Scientist: An arginine on one strand of this site hydrogen-bonds to the backbone of a binder loop. It belongs to our target, a bacterial PKD domain-containing protein.

Target: MHQSKKRSLSLCLVLLVLTVACRGNKPNDTTAATGVRVTDVTLGRGIGGDKQVTDRTDTFKPNDTIYASVATDGSAQSATLRARWTFEDGQVVDESTRPISANNRERTEFHISKPNGLPAGKYKLEVFLNDQSADTKNFDVR

Starting minibinder: QFAVASGFASEEDREFYLEYQELILRLGSRAHERYMQSPEGREAKRRSFAVLDEYFRRYREAAQ

Colleague: That is the target's R82. All structures and binding effects here are computed, with no experimental test behind them.

Scientist: With the starting design as the template, what does G28K do?

Colleague: It is predicted to be severely damaging. The binder's loop glycine grazes target R82 and D131, and with lysine no reliable pose emerges. A long, positive side chain may crowd the loop or repel R82.

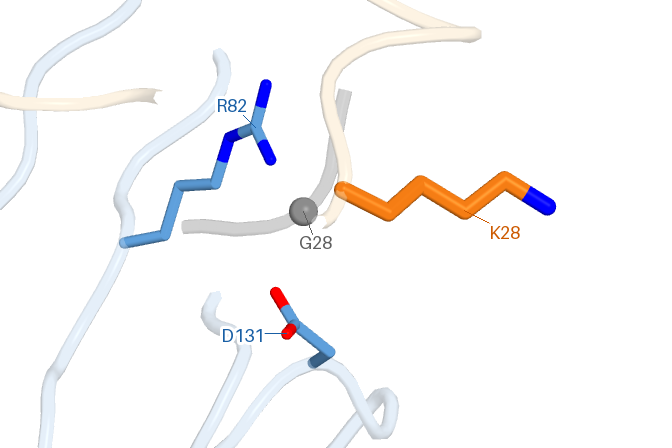
G28K laid onto the earlier pose, with the old residue gray, the new one orange and target R82 and D131 blue. Dashes in these pictures mark polar contacts in a single prediction; a bond that most other predictions lack is treated as absent in the text.

Scientist: And Y55F, in helix 3?

Colleague: It is predicted to be tolerated, with little change. The tyrosine hydrogen-bonds to target Q91, while phenylalanine rests against it, so the hydroxyl seems dispensable. The template keeps tyrosine.

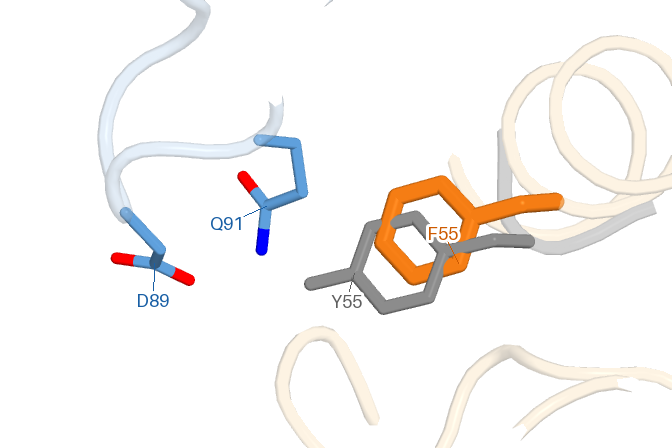
Y55F with target D89 and Q91.

Scientist: What about S29D, in helix 2?

Colleague: Predicted binding is weaker. Serine touches target T80 and hydrogen-bonds to D131 through both side chain and backbone. Aspartate leaves the pose uncertain, plausibly because it brings a negative charge up against D131.

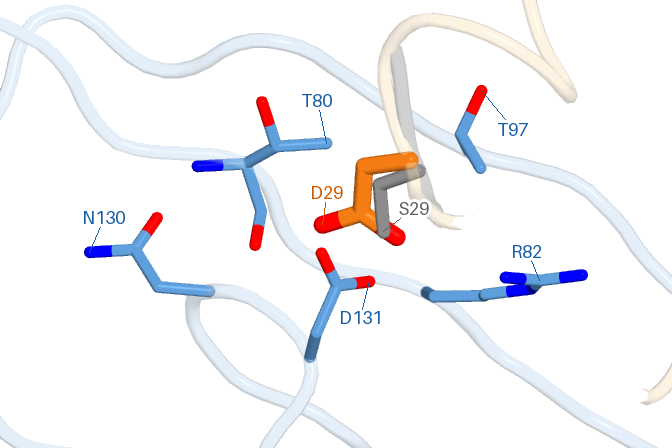
S29D laid onto the earlier pose, near target T80, R82 and D131.

Scientist: How does L25D + E33A fare?

Colleague: The pair is predicted to be damaging. In helix 1, leucine's packing against target R84 becomes a salt bridge. In helix 2, alanine still brushes target T97 but loses glutamate's faint contact with P99, and binder H32 gains a hydrogen bond to T97. Burying a charge may cost more than pairing it repays, but either mutation could be responsible.

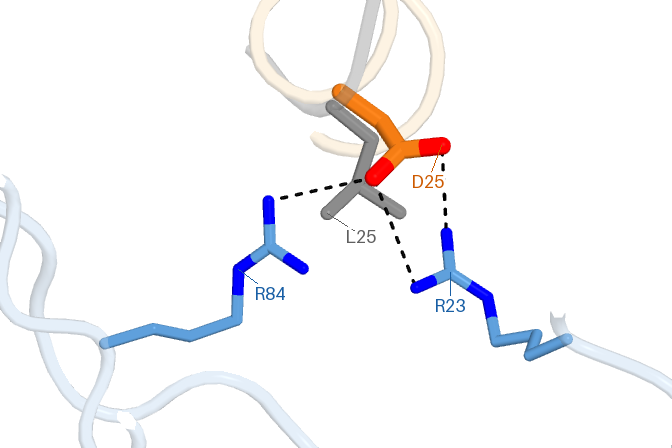
L25D with target R84, the old binder laid onto the new pose.

Scientist: What happens with H32Y?

Colleague: Predicted binding is stronger, and this candidate becomes the template. Histidine in helix 2 lies against target R82 and T97 and hydrogen-bonds to E95. Tyrosine packs against all of them and bonds to E95's backbone. Binder E33 also gains packing and a hydrogen bond with T97, and binder K45 bonds to E95's backbone. The larger ring probably fits across these strands better.

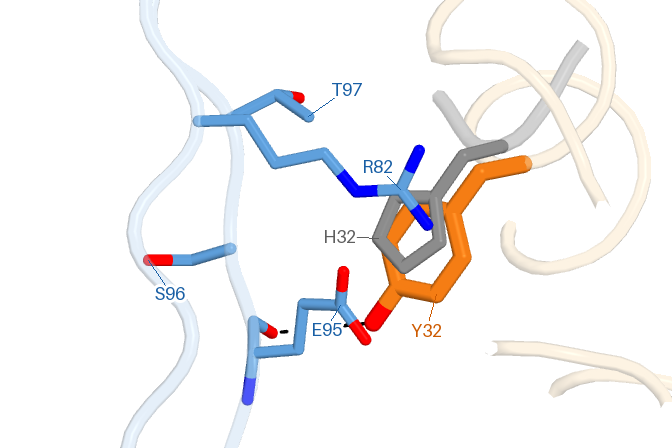
H32Y with target R82, E95, S96 and T97.

Scientist: Does F49L matter?

Colleague: Predicted binding is essentially unchanged. Phenylalanine in helix 3 leans on target D94, whereas leucine only skims V93 and K114. The ring apparently adds little, though it stays in the template.

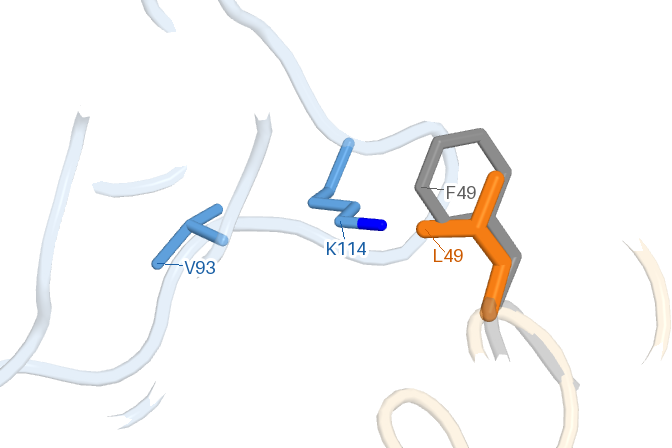
F49L with target V93 and K114, the old binder laid onto the new pose.

Scientist: What of S29H?

Colleague: It is predicted to be tolerated, without a gain, so serine remains. The pose shifts, and histidine preserves serine's hydrogen bonds to target D131 while nestling against T80, N130 and D131. There seems to be room for a larger hydrogen-bond donor.

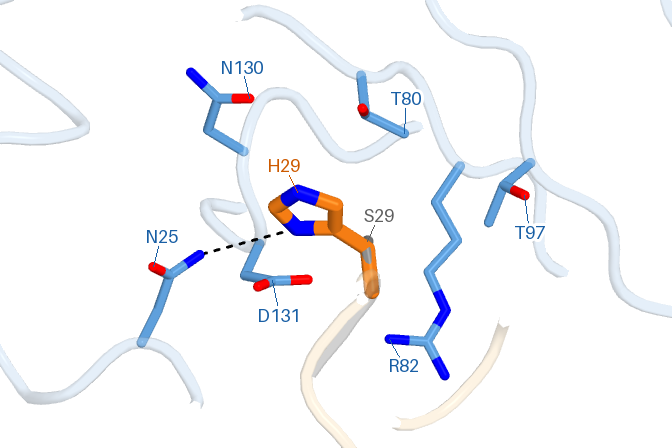
S29H with target T80, N130 and D131, the old binder laid onto the new pose.

Scientist: How about L25R + Y32K + F56W?

Colleague: Predicted binding is much weaker, with no dependable pose. Positive charges replace the leucine by target R84 and the tyrosine by R82, inviting repulsion. Tryptophan might also overfill the place where phenylalanine, in helix 3, meets target F87, V93 and P119. These effects can't be separated.

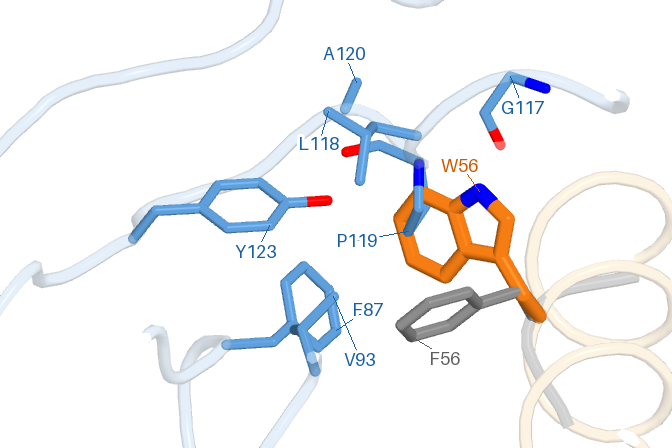
F56W laid onto the earlier pose, near target F87, V93 and P119.

Scientist: And Q21M + E33A?

Colleague: Together they are predicted to be highly damaging, and the pose becomes uncertain. Glutamine in helix 1 hydrogen-bonds to the backbone of target G90 and V92, which methionine's side chain cannot reproduce. Alanine likewise can't make glutamate's bond to target T97. Either loss could matter.

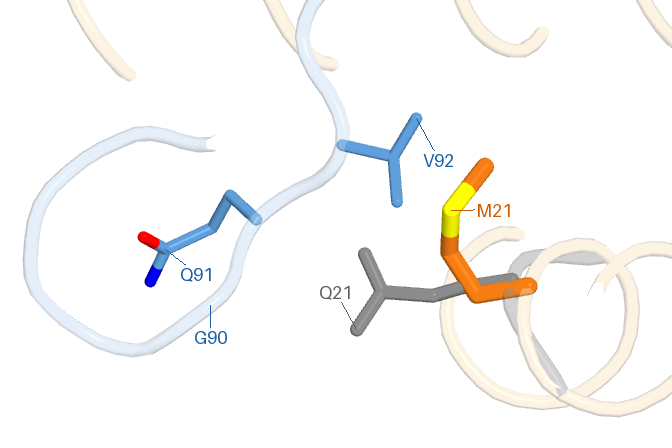
Q21M laid onto the earlier pose, near target G90, Q91 and V92.

Scientist: What does A3G + L25T give?

Colleague: This candidate is predicted to be advantageous and takes over as the template. Near the binder's N-terminus, glycine grazes target D89, where alanine had no lasting contact. Threonine packs against target R84, as leucine did. The pose shifts, bringing binder V4 against target Q91 and ending binder I24's packing on V92. Better seating may explain the gain, but neither mutation can be credited alone.

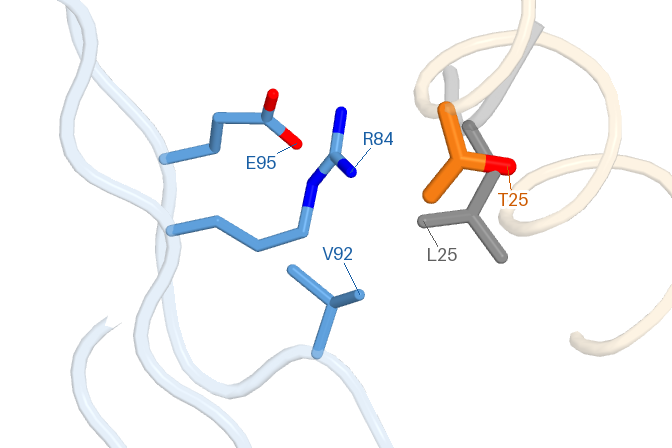
L25T with target R84, V92 and E95.

Scientist: What comes of G7F + S29T?

Colleague: Predicted binding stays about level, and the template stands. Neither residue at binder loop position 7 holds a contact with the target. Threonine keeps serine's bonds to target D131 and adds packing on T80, while binder V4 loses its packing on Q91.

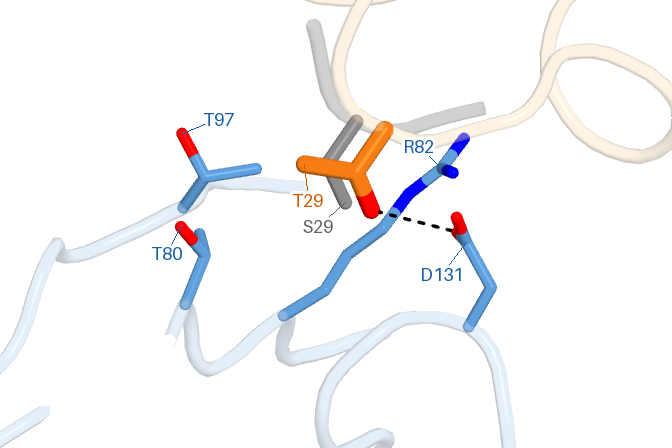
S29T with target T80, R82, T97 and D131.

Scientist: And I24V, in helix 1?

Colleague: Predicted binding is far weaker. Both residues hydrogen-bond to target R82 through their backbone, and binder T25 even gains a backbone bond to R84. The contacts don't explain the drop; the extra carbon of isoleucine may support the binder's own packing.

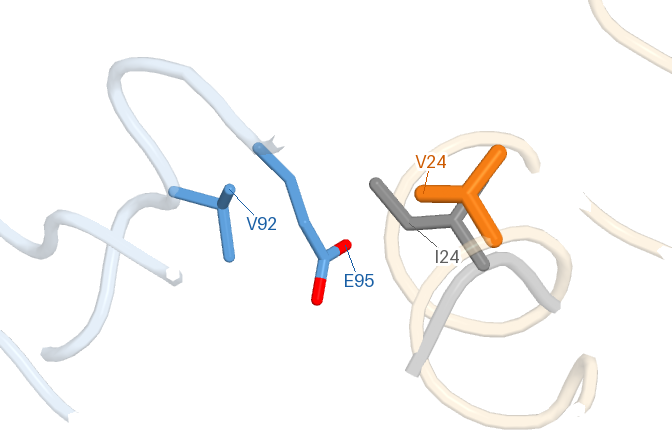
I24V with target V92 and E95.

Scientist: What about Y17W + T25E + R60V?

Colleague: The combination is predicted to be very damaging. In helix 1, tryptophan bonds to target Q91, giving up tyrosine's packing there and its bond to V92's backbone. Glutamate hardly reaches target R84, where threonine packed. In helix 3, valine trades arginine's bond to the backbone of target G117 for packing on P119. The pose shifts, costing binder V4 and Q21 their packing on Q91, and binder Y59 its bond to E88. No single cause stands out.

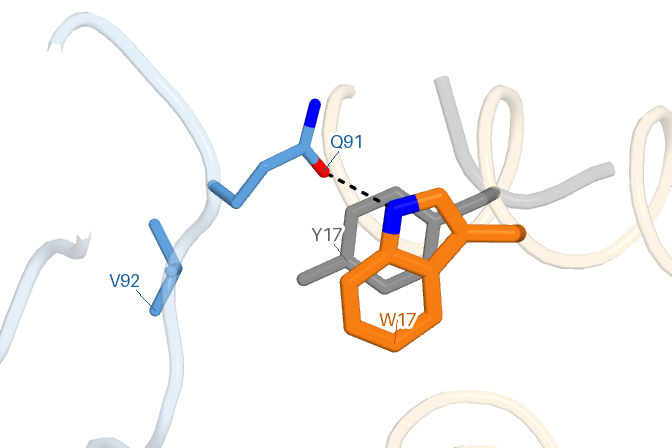
Y17W with target Q91 and V92.

Scientist: How does G28S + Y32F + Y59R compare?

Colleague: Its predicted binding is weaker. Serine grazes target R82 and D131 as glycine does. Phenylalanine retains tyrosine's packing but loses the bond to target E95's backbone. Arginine in helix 3 stays against target F87 and replaces a hydrogen bond to E88 with salt bridges to E88 and D89. Binder T25 gains a backbone bond to R84, and V4 loses its packing on Q91. The lost hydroxyl at 32 is one possible cause, and the new charge pairs seem not to compensate.

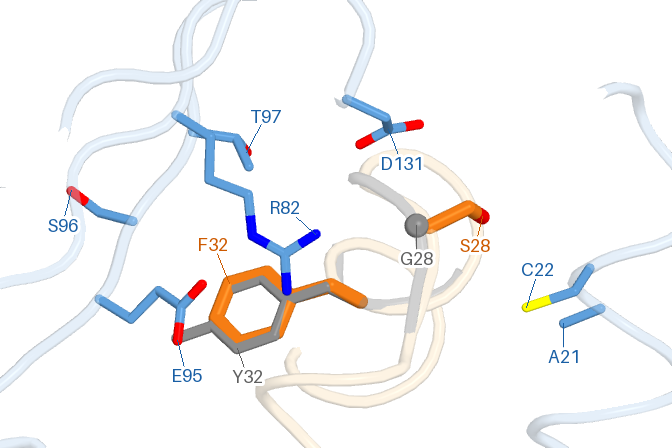
Y32F and G28S with target R82, E95, T97 and D131, the old binder laid onto the new pose.

Scientist: And F56Y + Y59L?

Colleague: That is predicted to be severely damaging, with no trustworthy pose. Both original rings rest on target F87. A hydroxyl at 56 may sit poorly beside nonpolar V93 and P119, while leucine at 59 removes a ring and its bond to target E88. Either could disrupt this patch.

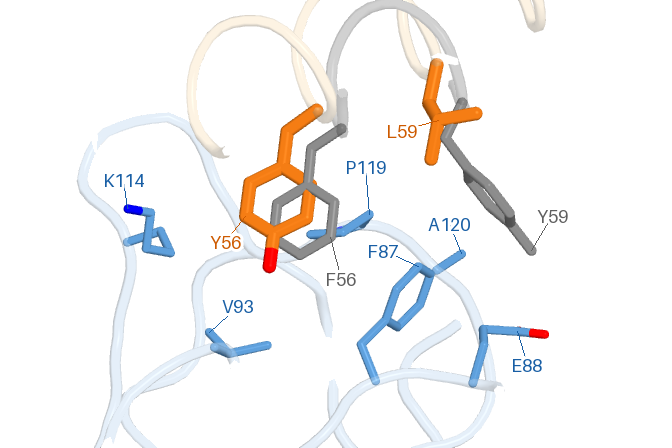
F56Y and Y59L with target F87, E88, V93 and P119.

Scientist: What does Y17F + S29T + R60M do?

Colleague: Predicted binding is stronger, making this the template. Phenylalanine stays against target Q91 without tyrosine's bond to V92. Threonine keeps the D131 bonds, packs on target T80 and adds a bond to R82. Methionine exchanges arginine's bond to target G117 for packing on P119, and binder F56 now also touches K114. More nonpolar contact may help, but the credit can't be assigned: S29T also appears in a neutral candidate.

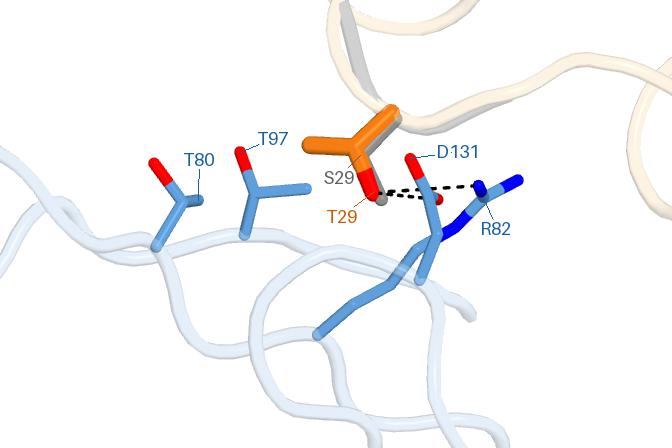
S29T with target T80, R82 and D131, the old binder laid onto the new pose.

Scientist: Which design is best overall?

Colleague: This one, carrying A3G + Y17F + L25T + S29T + H32Y + R60M. Its predicted binding is much stronger than the starting design's, and its interface is modeled with confidence.

Final minibinder: QFGVASGFASEEDREFFLEYQELITRLGTRAYERYMQSPEGREAKRRSFAVLDEYFRRYMEAAQ

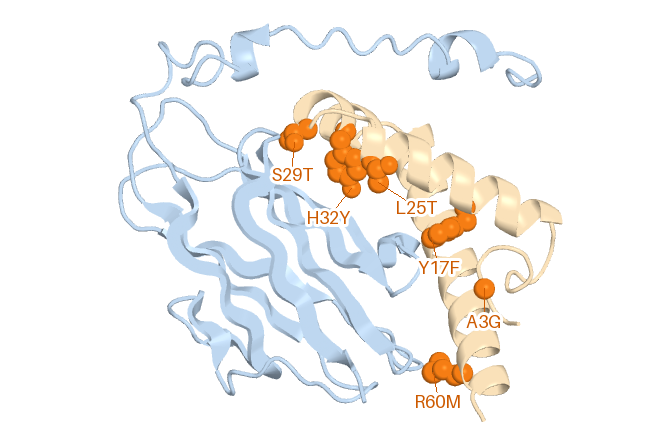
The final complex, with the target pale blue, the binder pale orange and side chains that differ from the start as orange spheres.

Scientist: So what does this target want from a binder?

Colleague: The predictions favor tyrosine at binder position 32, spanning target R82, E95 and T97, and an uncharged hydrogen-bond donor at 29, facing D131. They favor keeping glycine at 28 and isoleucine at 24, where the backbone around the loop holds R82.

Evidence from combined mutations is less direct. It favors binder Q21 bonding to the backbone of target G90 and V92, E33 beside T97, and an uncharged residue at 25 against R84. It also supports aromatic F56 and Y59 over the target's F87 and P119, with methionine alongside at 60. Binder K45 and D53 pair with target D94 and K114, but are never varied. Positions 49 and 55 accept conservative changes.

The predictions argue against lysine at 28, aspartate at 29 and shortening I24. They also discourage adding charges just to make salt bridges, since both candidates that form new ones have weaker predicted binding.